How does a binder cover a partly hydrophobic surface when charged side chains line its edge? That is the problem on this SirA family protein from Ferroglobus, where a helix bearing lysine, glutamate and arginine lies beside strands rich in aliphatic residues and tyrosines.

Target sequence: MEADKILDLSGEVCPVTAIKTRAEFNKLREGETLKVVFTSKKSAESVAAEFRKNLVKAYVDGNKYVLILKR

Starting antibody Fv: VH: EVQLVESGGGLVQPGGSLRLSCAASGFTISSYAMHWVRQAPGKGLEWVASISTGSGSISYADSVKGRFTISADTSKNTAYLQMNSLRAEDTAVYYCARGLGTASDDSNSGFAYWGQGTLVTVSS VL: DIQMTQSPSSLSASVGDRVTITCRASQSIDSGVAWYQQKPGKAPKLLIYSDFLLQSGVPSRFSGSRSGTDFTLTISSLQPEDFATYYCQQSDSYPITFGQGTKVEIK

A model of the two together, with the target as the first chain:
Amino acid sequence: MEADKILDLSGEVCPVTAIKTRAEFNKLREGETLKVVFTSKKSAESVAAEFRKNLVKAYVDGNKYVLILKR
Amino acid sequence: EVQLVESGGGLVQPGGSLRLSCAASGFTISSYAMHWVRQAPGKGLEWVASISTGSGSISYADSVKGRFTISADTSKNTAYLQMNSLRAEDTAVYYCARGLGTASDDSNSGFAYWGQGTLVTVSS
Amino acid sequence: DIQMTQSPSSLSASVGDRVTITCRASQSIDSGVAWYQQKPGKAPKLLIYSDFLLQSGVPSRFSGSRSGTDFTLTISSLQPEDFATYYCQQSDSYPITFGQGTKVEIK
């Protein structure tokens, strides 16, 4: 699944992952999508919970957790 | 170690009553939502009732409203399901379960902790 | 109420096969979907929570995903111990609902 913008947070942990996701999400125009990539399960879980209302896709790709968020 | 142990199942005639208990250990039930899920023989899983012991929020499946009452006693760390006006279709194994999240997260996460179940048979 | 329509109702597969089970929610849901494995005479066992997160102690051959209102459970290489019935669950809103179940049989 492609998204309008990509934020790769591989190697990052909370709270940096949440802070960066919020910053990039707030830059989106209405209807735009952001792909966020994590290697931390806890970060992916926390961000998925925070952005639950905007979460349109979630999956695992190898050792990476992927979320697609829509503004 | 989180553990849930159901008890109180048995054979009862239609129209009868039973009280199921779910004794919890390894966590404090006041911090979590507790759930009852039943499974009729050879059938799928059916949610029955939930209680968020922190908020006091209670929900029931339509099939049991007015007949079943979920409650909790935090001093005994135990949840209960009072089942009145029992019908043949209530025959099932009754599980209690707890989610992964806290009571404030009662609308998400799966049920990670289940008891072994207690059988309720409603038959003449 | 949110209905979870699970498919297929049963399937037969060989050891080593890739198996995919799908649940479709009757409306958009915000909270995560869970997947359970149940063997005869046992309580359900949580495999996947929050759509895609693997529960502790569950083998990595199990994975979950969400796309819109479609939710999948995938077993990348079916093992003999994976003979079981699988259920999806939503808890976004009451009443909490489960899919009807998928019985996986090993050929």
């Amino acid at each position: 699944m492609e998204a309008d913008k990509i934020l790769d947070l591989s190697g990052e942990v909370c709270p940096v992952t949440a802070i960066k996701t919020r910053a990039e999400f707030n830059k989106l125009r209405e209807g735009e999508t952001l792909k966020v990539v994590f290697t931390s399960k806890k970060s992916a879980e926390s961000v998925a919970a925070e952005f639950r209302k905007n979460l349109v896709k979630a999956y695992v790709d190898g050792n990476k957790y992927v979320l697609i968020l829509k503004r | 170690e989180v553990q849930l142990v159901e008890s109180g199942g048995g054979l009862v005639q239609p129209g009868g009553s039973l009280r199921l208990s779910c004794a919890a250990s390894g966590f404090t039930i006041s911090s979590y939502a507790m759930h009852w899920v039943r499974q009729a023989p050879g059938k799928g899983l059916e949610w029955v009732a939930s209680i968020s012991t922190g908020s006091g929020s209670i929900s029931y499946a339509d099939s049991v409203k007015g007949r079943f009452t979920i409650s909790a006693d935090t001093s005994k760390n135990t949840a209960y399901l009072q089942m009145n006006s029992l019908r043949a279709e209530d025959t099932a194994v009754y599980y209690c379960a707890r989610g992964l999240g806290t009571a404030s997260d009662d609308s998400n996460s799966g049920f990670a902790y289940w008891g072994q179940g207690t059988l309720v048979t409603v038959s003449s | 109420d949110i209905q979870m329509t699970q498919s297929p109702s049963s399937l037969s597969a060989s050891v080593g096969d890739r198996v995919t089970i799908t649940c479709r929610a009757s409306q958009s849901i915000d909270s995560g979907v869970a997947w359970y494995q149940q063997k005869p005479g046992k309580a359900p066992k949580l495999l996947i929570y929050s759509d895609f997160l693997l529960q502790s102690g569950v083998p990595s051959r199990f994975s979950g995903s969400r796309s819109g209102t479609d939710f999948t459970l995938t077993i990348s290489s079916l093992q003999p111990e994976d003979f079981a019935t699988y259920y999806c669950q939503q808890s976004d809103s009451y009443p909490i609902t489960f899919g009807q179940g998928t019985k996986v049989e090993i050929k």

The structures here, and the outcomes judged from their interfaces, are computed rather than measured. Numbering runs sequentially along each chain. Binder residues carry a VH or VL label, and unlabelled residues are the target's.

At the start, VL Phe52 and VL Leu53 of CDR-L2 lie across helix and strands, while framework VL Tyr49 hydrogen-bonds to Glu45. VL Arg66 and VL Gly68 pair backbone to backbone with Ala58 and Val56. Each design is made from, and compared with, the best so far, the incumbent.

## Design 1: VL 31

Swapping in VL Ser31→Ala, in CDR-L1, gives a stronger predicted binder. Either side chain only grazes Arg52, and VL Ser67 loses its contact with Lys57, so the contacts do not explain the gain. This becomes the incumbent.

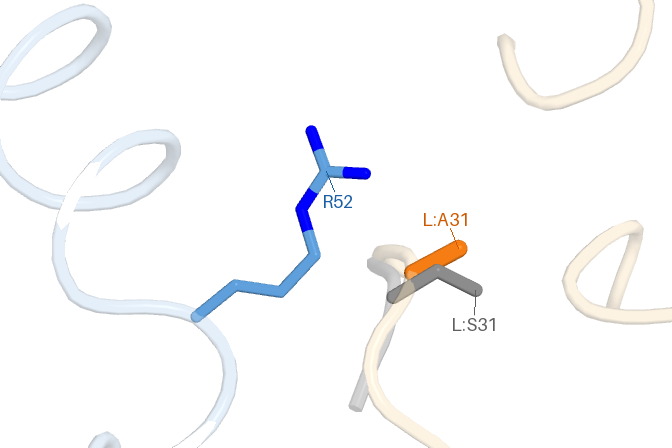
VL Ser31→Ala beside Arg52, with the old side chain gray, the new one orange and target residues blue. Dashes in these pictures mark polar contacts in a single prediction; the text follows the consensus of the predictions, so the two can differ.

## Design 2: VL 53

Following VL Leu53→Pro, the Fv is predicted to bind more weakly. Leucine touches Lys41, Glu45 and Tyr65, whereas proline keeps only Glu45, and neighbouring VL Phe52 loses Tyr59. Proline probably lacks the reach to span helix and strand, and leucine stays.

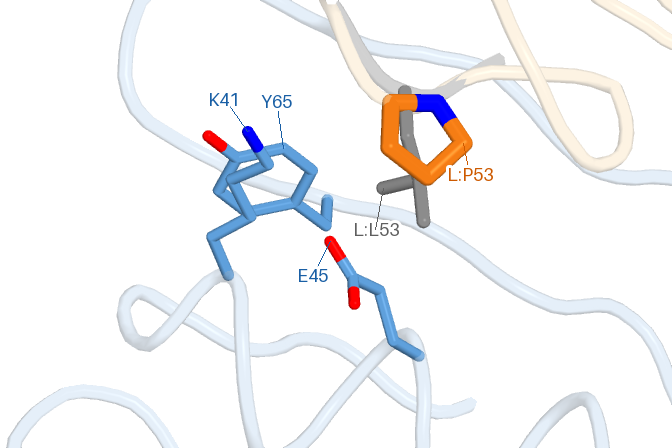
VL Leu53→Pro with Lys41, Glu45 and Tyr65.

## Design 3: VL 30, 31 and 53

The replacements are VL Asp30→Asn, VL Ala31→Gly and VL Leu53→Tyr. What follows is a large predicted impairment. In the incumbent, VL Asp30 forms a salt bridge with Lys53 and the leucine spans helix and strand. The variant cannot be placed reliably, so its contacts are unknown and no single replacement takes the blame.

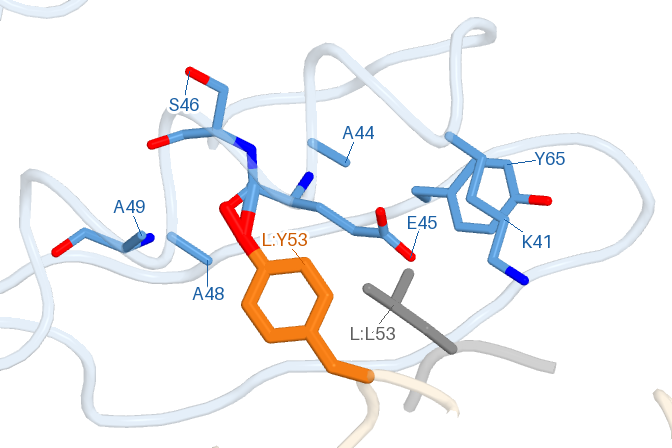
VL Leu53→Tyr with Lys41, Ala44, Glu45, Ala48 and Tyr65.

## Design 4: VL 52, 53 and 54

Introducing VL Phe52→Val, VL Leu53→Phe and VL Ile54 in place of leucine yields a far stronger predicted binder. The valine keeps only Ala58 and Tyr59 from the old ring's broad footprint. VL Phe53 takes over Ala44 and Ala48 while retaining Lys41, Glu45 and Tyr65, and VL Leu54→Ile preserves a backbone hydrogen bond to Lys41.

In effect, the aromatic ring moves along by one position, where it plausibly fits better against the small helix alanines. All three replacements carry forward.

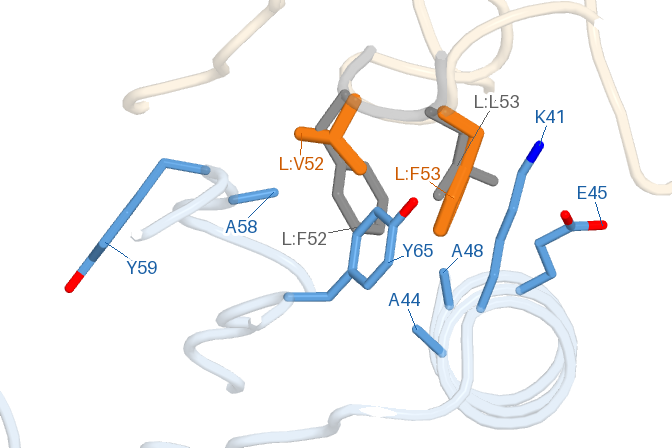
VL Phe52→Val and VL Leu53→Phe with Ala44, Ala48, Ala58, Tyr59 and Tyr65.

## Design 5: VL 30 and 49

After VL Asp30→Asn and VL Tyr49→Trp, modelled binding is much weaker. The neutral asparagine gives up Arg52 and the Lys53 salt bridge. Tryptophan touches Lys41, Glu45, Val60 and Tyr65 but lacks tyrosine's hydrogen bond to Glu45, and the Fv sits differently. Either loss could matter, and the incumbent stands.

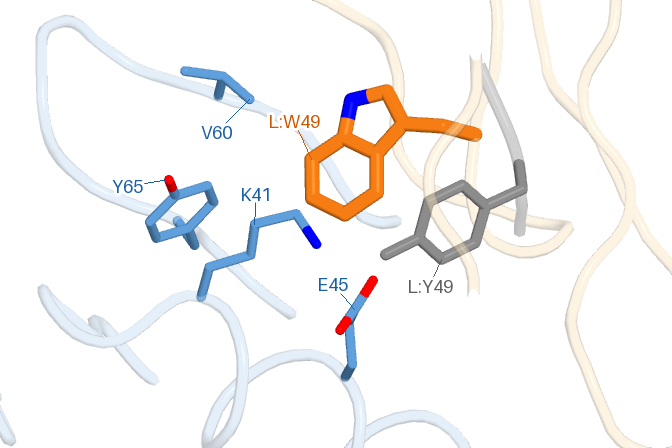
VL Tyr49→Trp with Lys41, Glu45, Val60 and Tyr65.

## Design 6: VL 30 and 49 again

Here VL Asp30→Ser accompanies VL Tyr49→Trp. The predicted result is a severe impairment. Serine finds no lasting partner in place of Arg52 and Lys53, and tryptophan again trades the hydrogen bond for wider packing in an altered orientation. Suspicion falls on the shared tryptophan, although both designs also remove the aspartate.

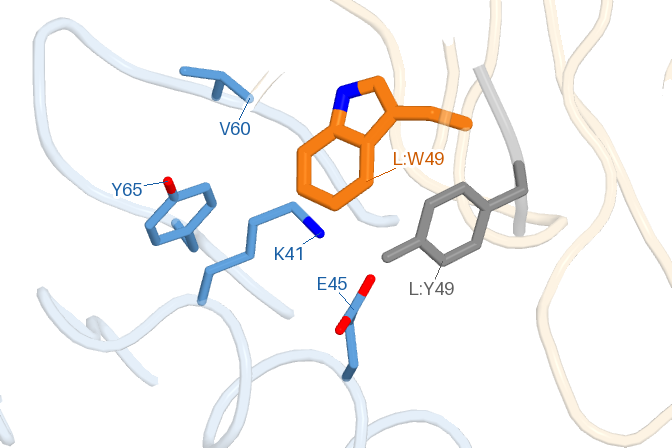
VL Tyr49→Trp among Lys41, Glu45, Val60 and Tyr65.

## Design 7: VL 30 and 52

Swapping in VL Asp30→Gly and VL Val52→Ile is expected to make a stronger binder. Glycine merely brushes Arg52 and forfeits the Lys53 salt bridge, so that ion pair appears dispensable. Isoleucine keeps Ala58 and Tyr59 and, with one more carbon, reaches Val60. That added hydrophobic contact may supply the gain, and both replacements enter the incumbent.

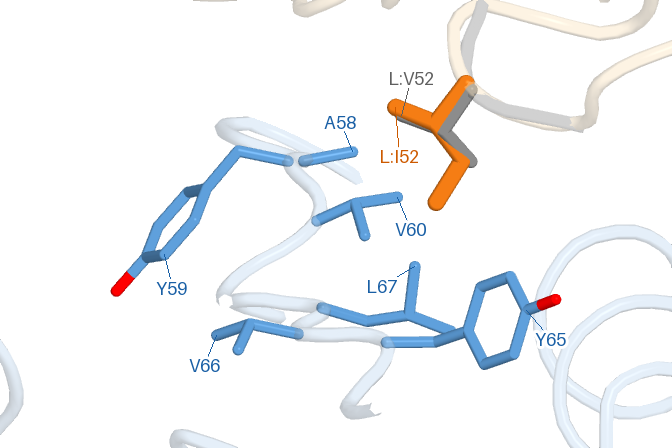
VL Val52→Ile with Ala58, Tyr59, Val60 and Tyr65.

## Design 8: VL 31

Following VL Ala31→Ser, the Fv is predicted to bind about as strongly as before. Both residues only skim Arg52. Alanine's earlier advantage is not evident in this background, but it stays.

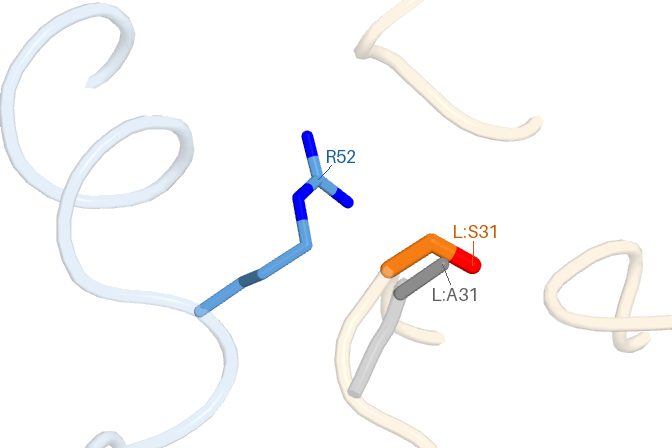
VL Ala31→Ser beside Arg52.

## Design 9: VH 108 and VL 54

The binder is changed by VH Asn108→Lys and VL Ile54→Leu. Computed binding improves. In CDR-H3, the asparagine hardly reaches Glu45, whereas the longer, positively charged lysine forms a salt bridge with it. VL 54 bonds to Lys41 through its backbone with either side chain, so the lysine is the likelier contributor. Both are kept.

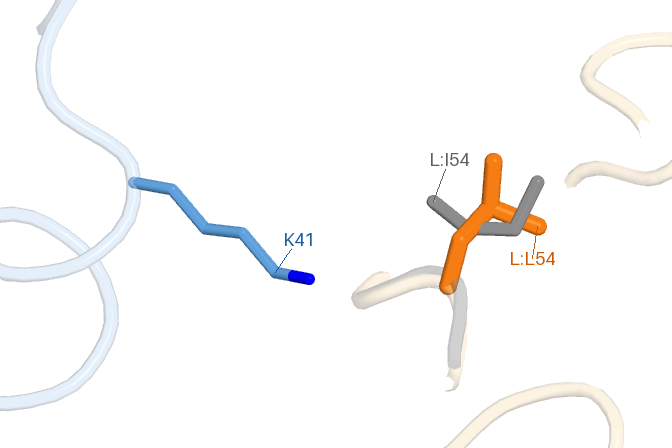
VL Ile54→Leu beside Lys41.

## Design 10: VL 30 and 52

Restoring two starting residues, VL Gly30→Asp and VL Ile52→Phe, leaves a far weaker predicted binder. Aspartate regains its Arg52 packing and Lys53 salt bridge, and phenylalanine adds Tyr65 and Leu67 to isoleucine's contacts. Those gains do not explain the loss. Perhaps adjacent rings crowd each other, or burying the charge costs more than it returns.

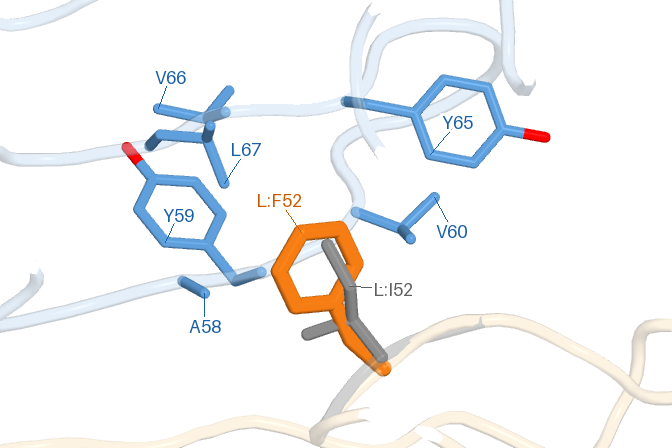
VL Ile52→Phe with Ala58, Tyr59, Val60, Tyr65 and Leu67.

## Design 11: VL 30 and 53

With VL Gly30→Ile and VL Phe53→Ser, predicted binding falls sharply. No dependable arrangement of the complex emerges. A small, polar serine is unlikely to replace the ring's packing against Lys41, Ala44, Glu45 and Tyr65, though new bulk near Arg52 may also hurt.

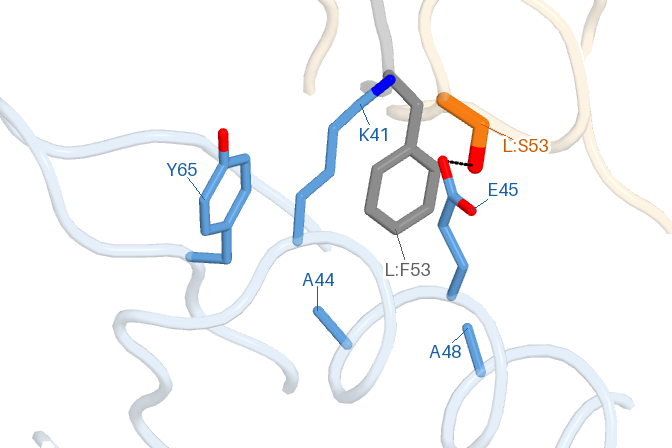
VL Phe53→Ser with Lys41, Ala44, Glu45, Ala48 and Tyr65.

## Design 12: VH 107 and VL 53

This design combines VH Ser107→Gly and VL Phe53→Leu. A large impairment is predicted. Glycine loses the CDR-H3 contact with Ala49, and leucine loses Ala44. Although VL Ile52 picks up Tyr65, Glu45 parts from both VH Lys108 and VL Tyr49. The serine, the ring or both may help hold those polar partners in position.

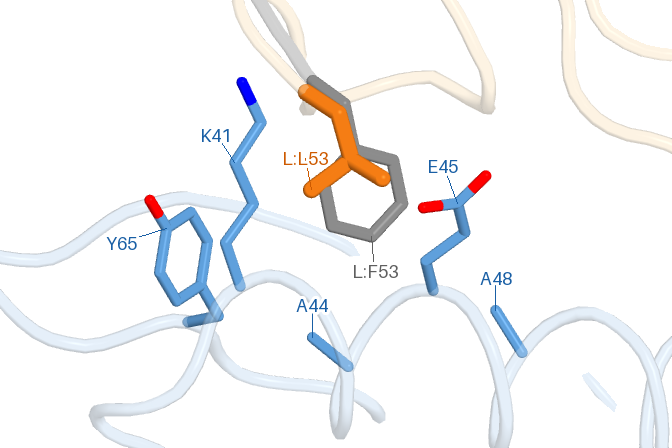
VL Phe53→Leu with Lys41, Ala44, Glu45, Ala48 and Tyr65.

## Design 13: VL 49 and 54

Putting in VL Tyr49→Thr and VL Leu54→Gly makes a much weaker binder in the prediction. Its position on the target is uncertain. Threonine is probably too short to reach Glu45 as tyrosine does, and glycine may loosen the backbone that bonds to Lys41.

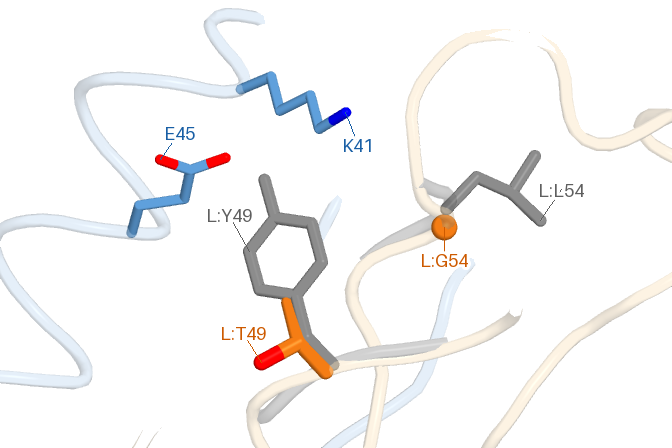
VL Tyr49→Thr and VL Leu54→Gly, laid onto the incumbent's pose, with Lys41 and Glu45.

## Design 14: VH 108 and VL 53

Following VH Lys108→Leu and VL Phe53→Tyr, the Fv is expected to bind far more weakly. Leucine cannot form the Glu45 salt bridge and settles against nothing else. Tyrosine keeps the ring's contacts and adds hydrogen bonds to the backbone of Ala44 and Glu45. These may fail to repay the lost charge pair, or the hydroxyl may itself be costly to bury.

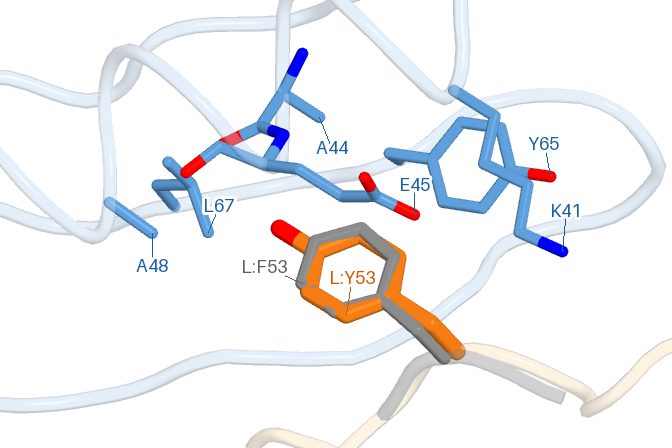
VL Phe53→Tyr with Lys41, Ala44, Glu45 and Tyr65.

## Design 15: VL 49

The sole replacement is VL Tyr49→Trp. Predicted binding suffers greatly. The indole spreads over Lys41, Glu45, Val60 and Tyr65, and the Fv shifts. VL Phe53 gains Ala48, but VL Ile52 leaves Val60, and Glu45 loses both the tyrosine hydrogen bond and the VH Lys108 salt bridge. Tryptophan alone does the damage here, which suggests it also contributes in designs 5 and 6.

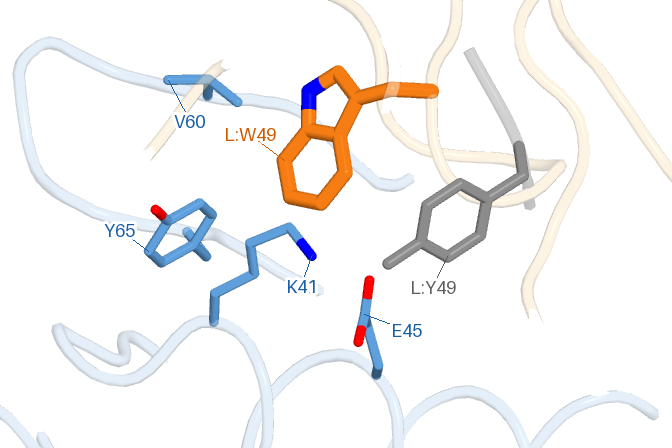
VL Tyr49→Trp beside Lys41, Glu45, Val60 and Tyr65.

## Design 16: VL 52 and 53

Swapping in VL Ile52→Val and VL Phe53→Tyr gives a far weaker predicted binder. The model is too uncertain to assign new contacts. Valine may give up Val60, but it is tolerated in design 4, so a hydroxyl pressed toward the helix is the more suspect change.

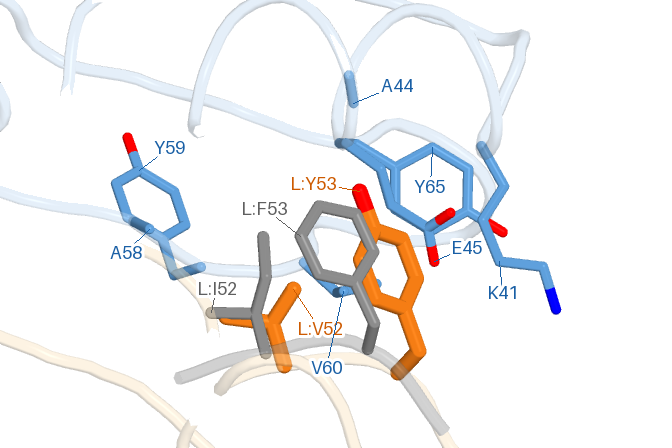
VL Ile52→Val and VL Phe53→Tyr with Ala44, Glu45, Ala58, Tyr59, Val60 and Tyr65.

## Design 17: VL 30, 49 and 53

After VL Gly30→Val, VL Tyr49→Met and VL Phe53→His, computed binding is much weaker. The Fv finds no convincing placement. Methionine has no hydroxyl for Glu45, histidine is more polar than the ring it replaces, and valine adds bulk near Arg52. Any of these could contribute, and none is kept.

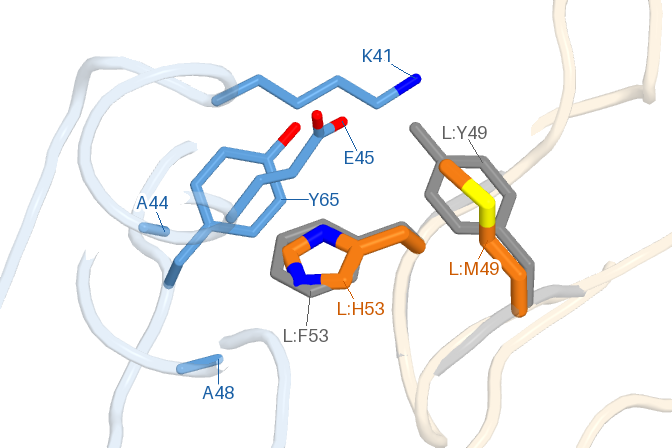
VL Tyr49→Met and VL Phe53→His, laid onto the incumbent's pose, with Lys41, Ala44, Glu45, Ala48 and Tyr65.

## What this target wants

The best overall is design 9, predicted to bind far more strongly than the start. Its net replacements are VH Asn108→Lys, VL Asp30→Gly, VL Ser31→Ala, VL Phe52→Ile and VL Leu53→Phe.

Final sequence: VH: EVQLVESGGGLVQPGGSLRLSCAASGFTISSYAMHWVRQAPGKGLEWVASISTGSGSISYADSVKGRFTISADTSKNTAYLQMNSLRAEDTAVYYCARGLGTASDDSKSGFAYWGQGTLVTVSS VL: DIQMTQSPSSLSASVGDRVTITCRASQSIGAGVAWYQQKPGKAPKLLIYSDIFLQSGVPSRFSGSRSGTDFTLTISSLQPEDFATYYCQQSDSYPITFGQGTKVEIK

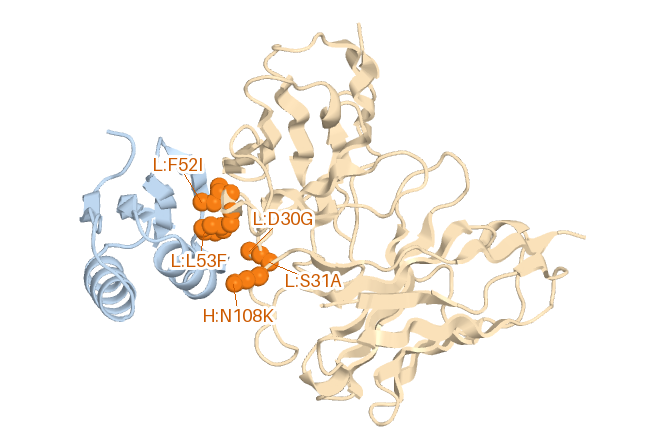
The final complex, with the target pale blue, the binder pale orange and side chains that differ from the start as orange spheres.

The predictions favor a hydrophobic pair in CDR-L2: a branched aliphatic residue at VL 52 against Ala58, Tyr59 and Val60, and phenylalanine at VL 53 between the helix and Tyr65. Beside them, they favor giving Glu45 two partners, a hydrogen bond from VL Tyr49 and a salt bridge from VH Lys108. VH Ser107 rests on Ala49, while the backbones of VL 54, 66 and 68 bond to Lys41, Ala58 and Val56. Small residues suffice at VL 30 and 31.

The clearest things to avoid are tryptophan at VL 49 and proline at VL 53, each tested alone. Polar residues at VL 53 and a second ring at VL 52 also look unfavorable, though they appear only alongside other replacements. Extra contacts do not by themselves improve predicted binding, particularly when they come at the expense of Glu45's partners.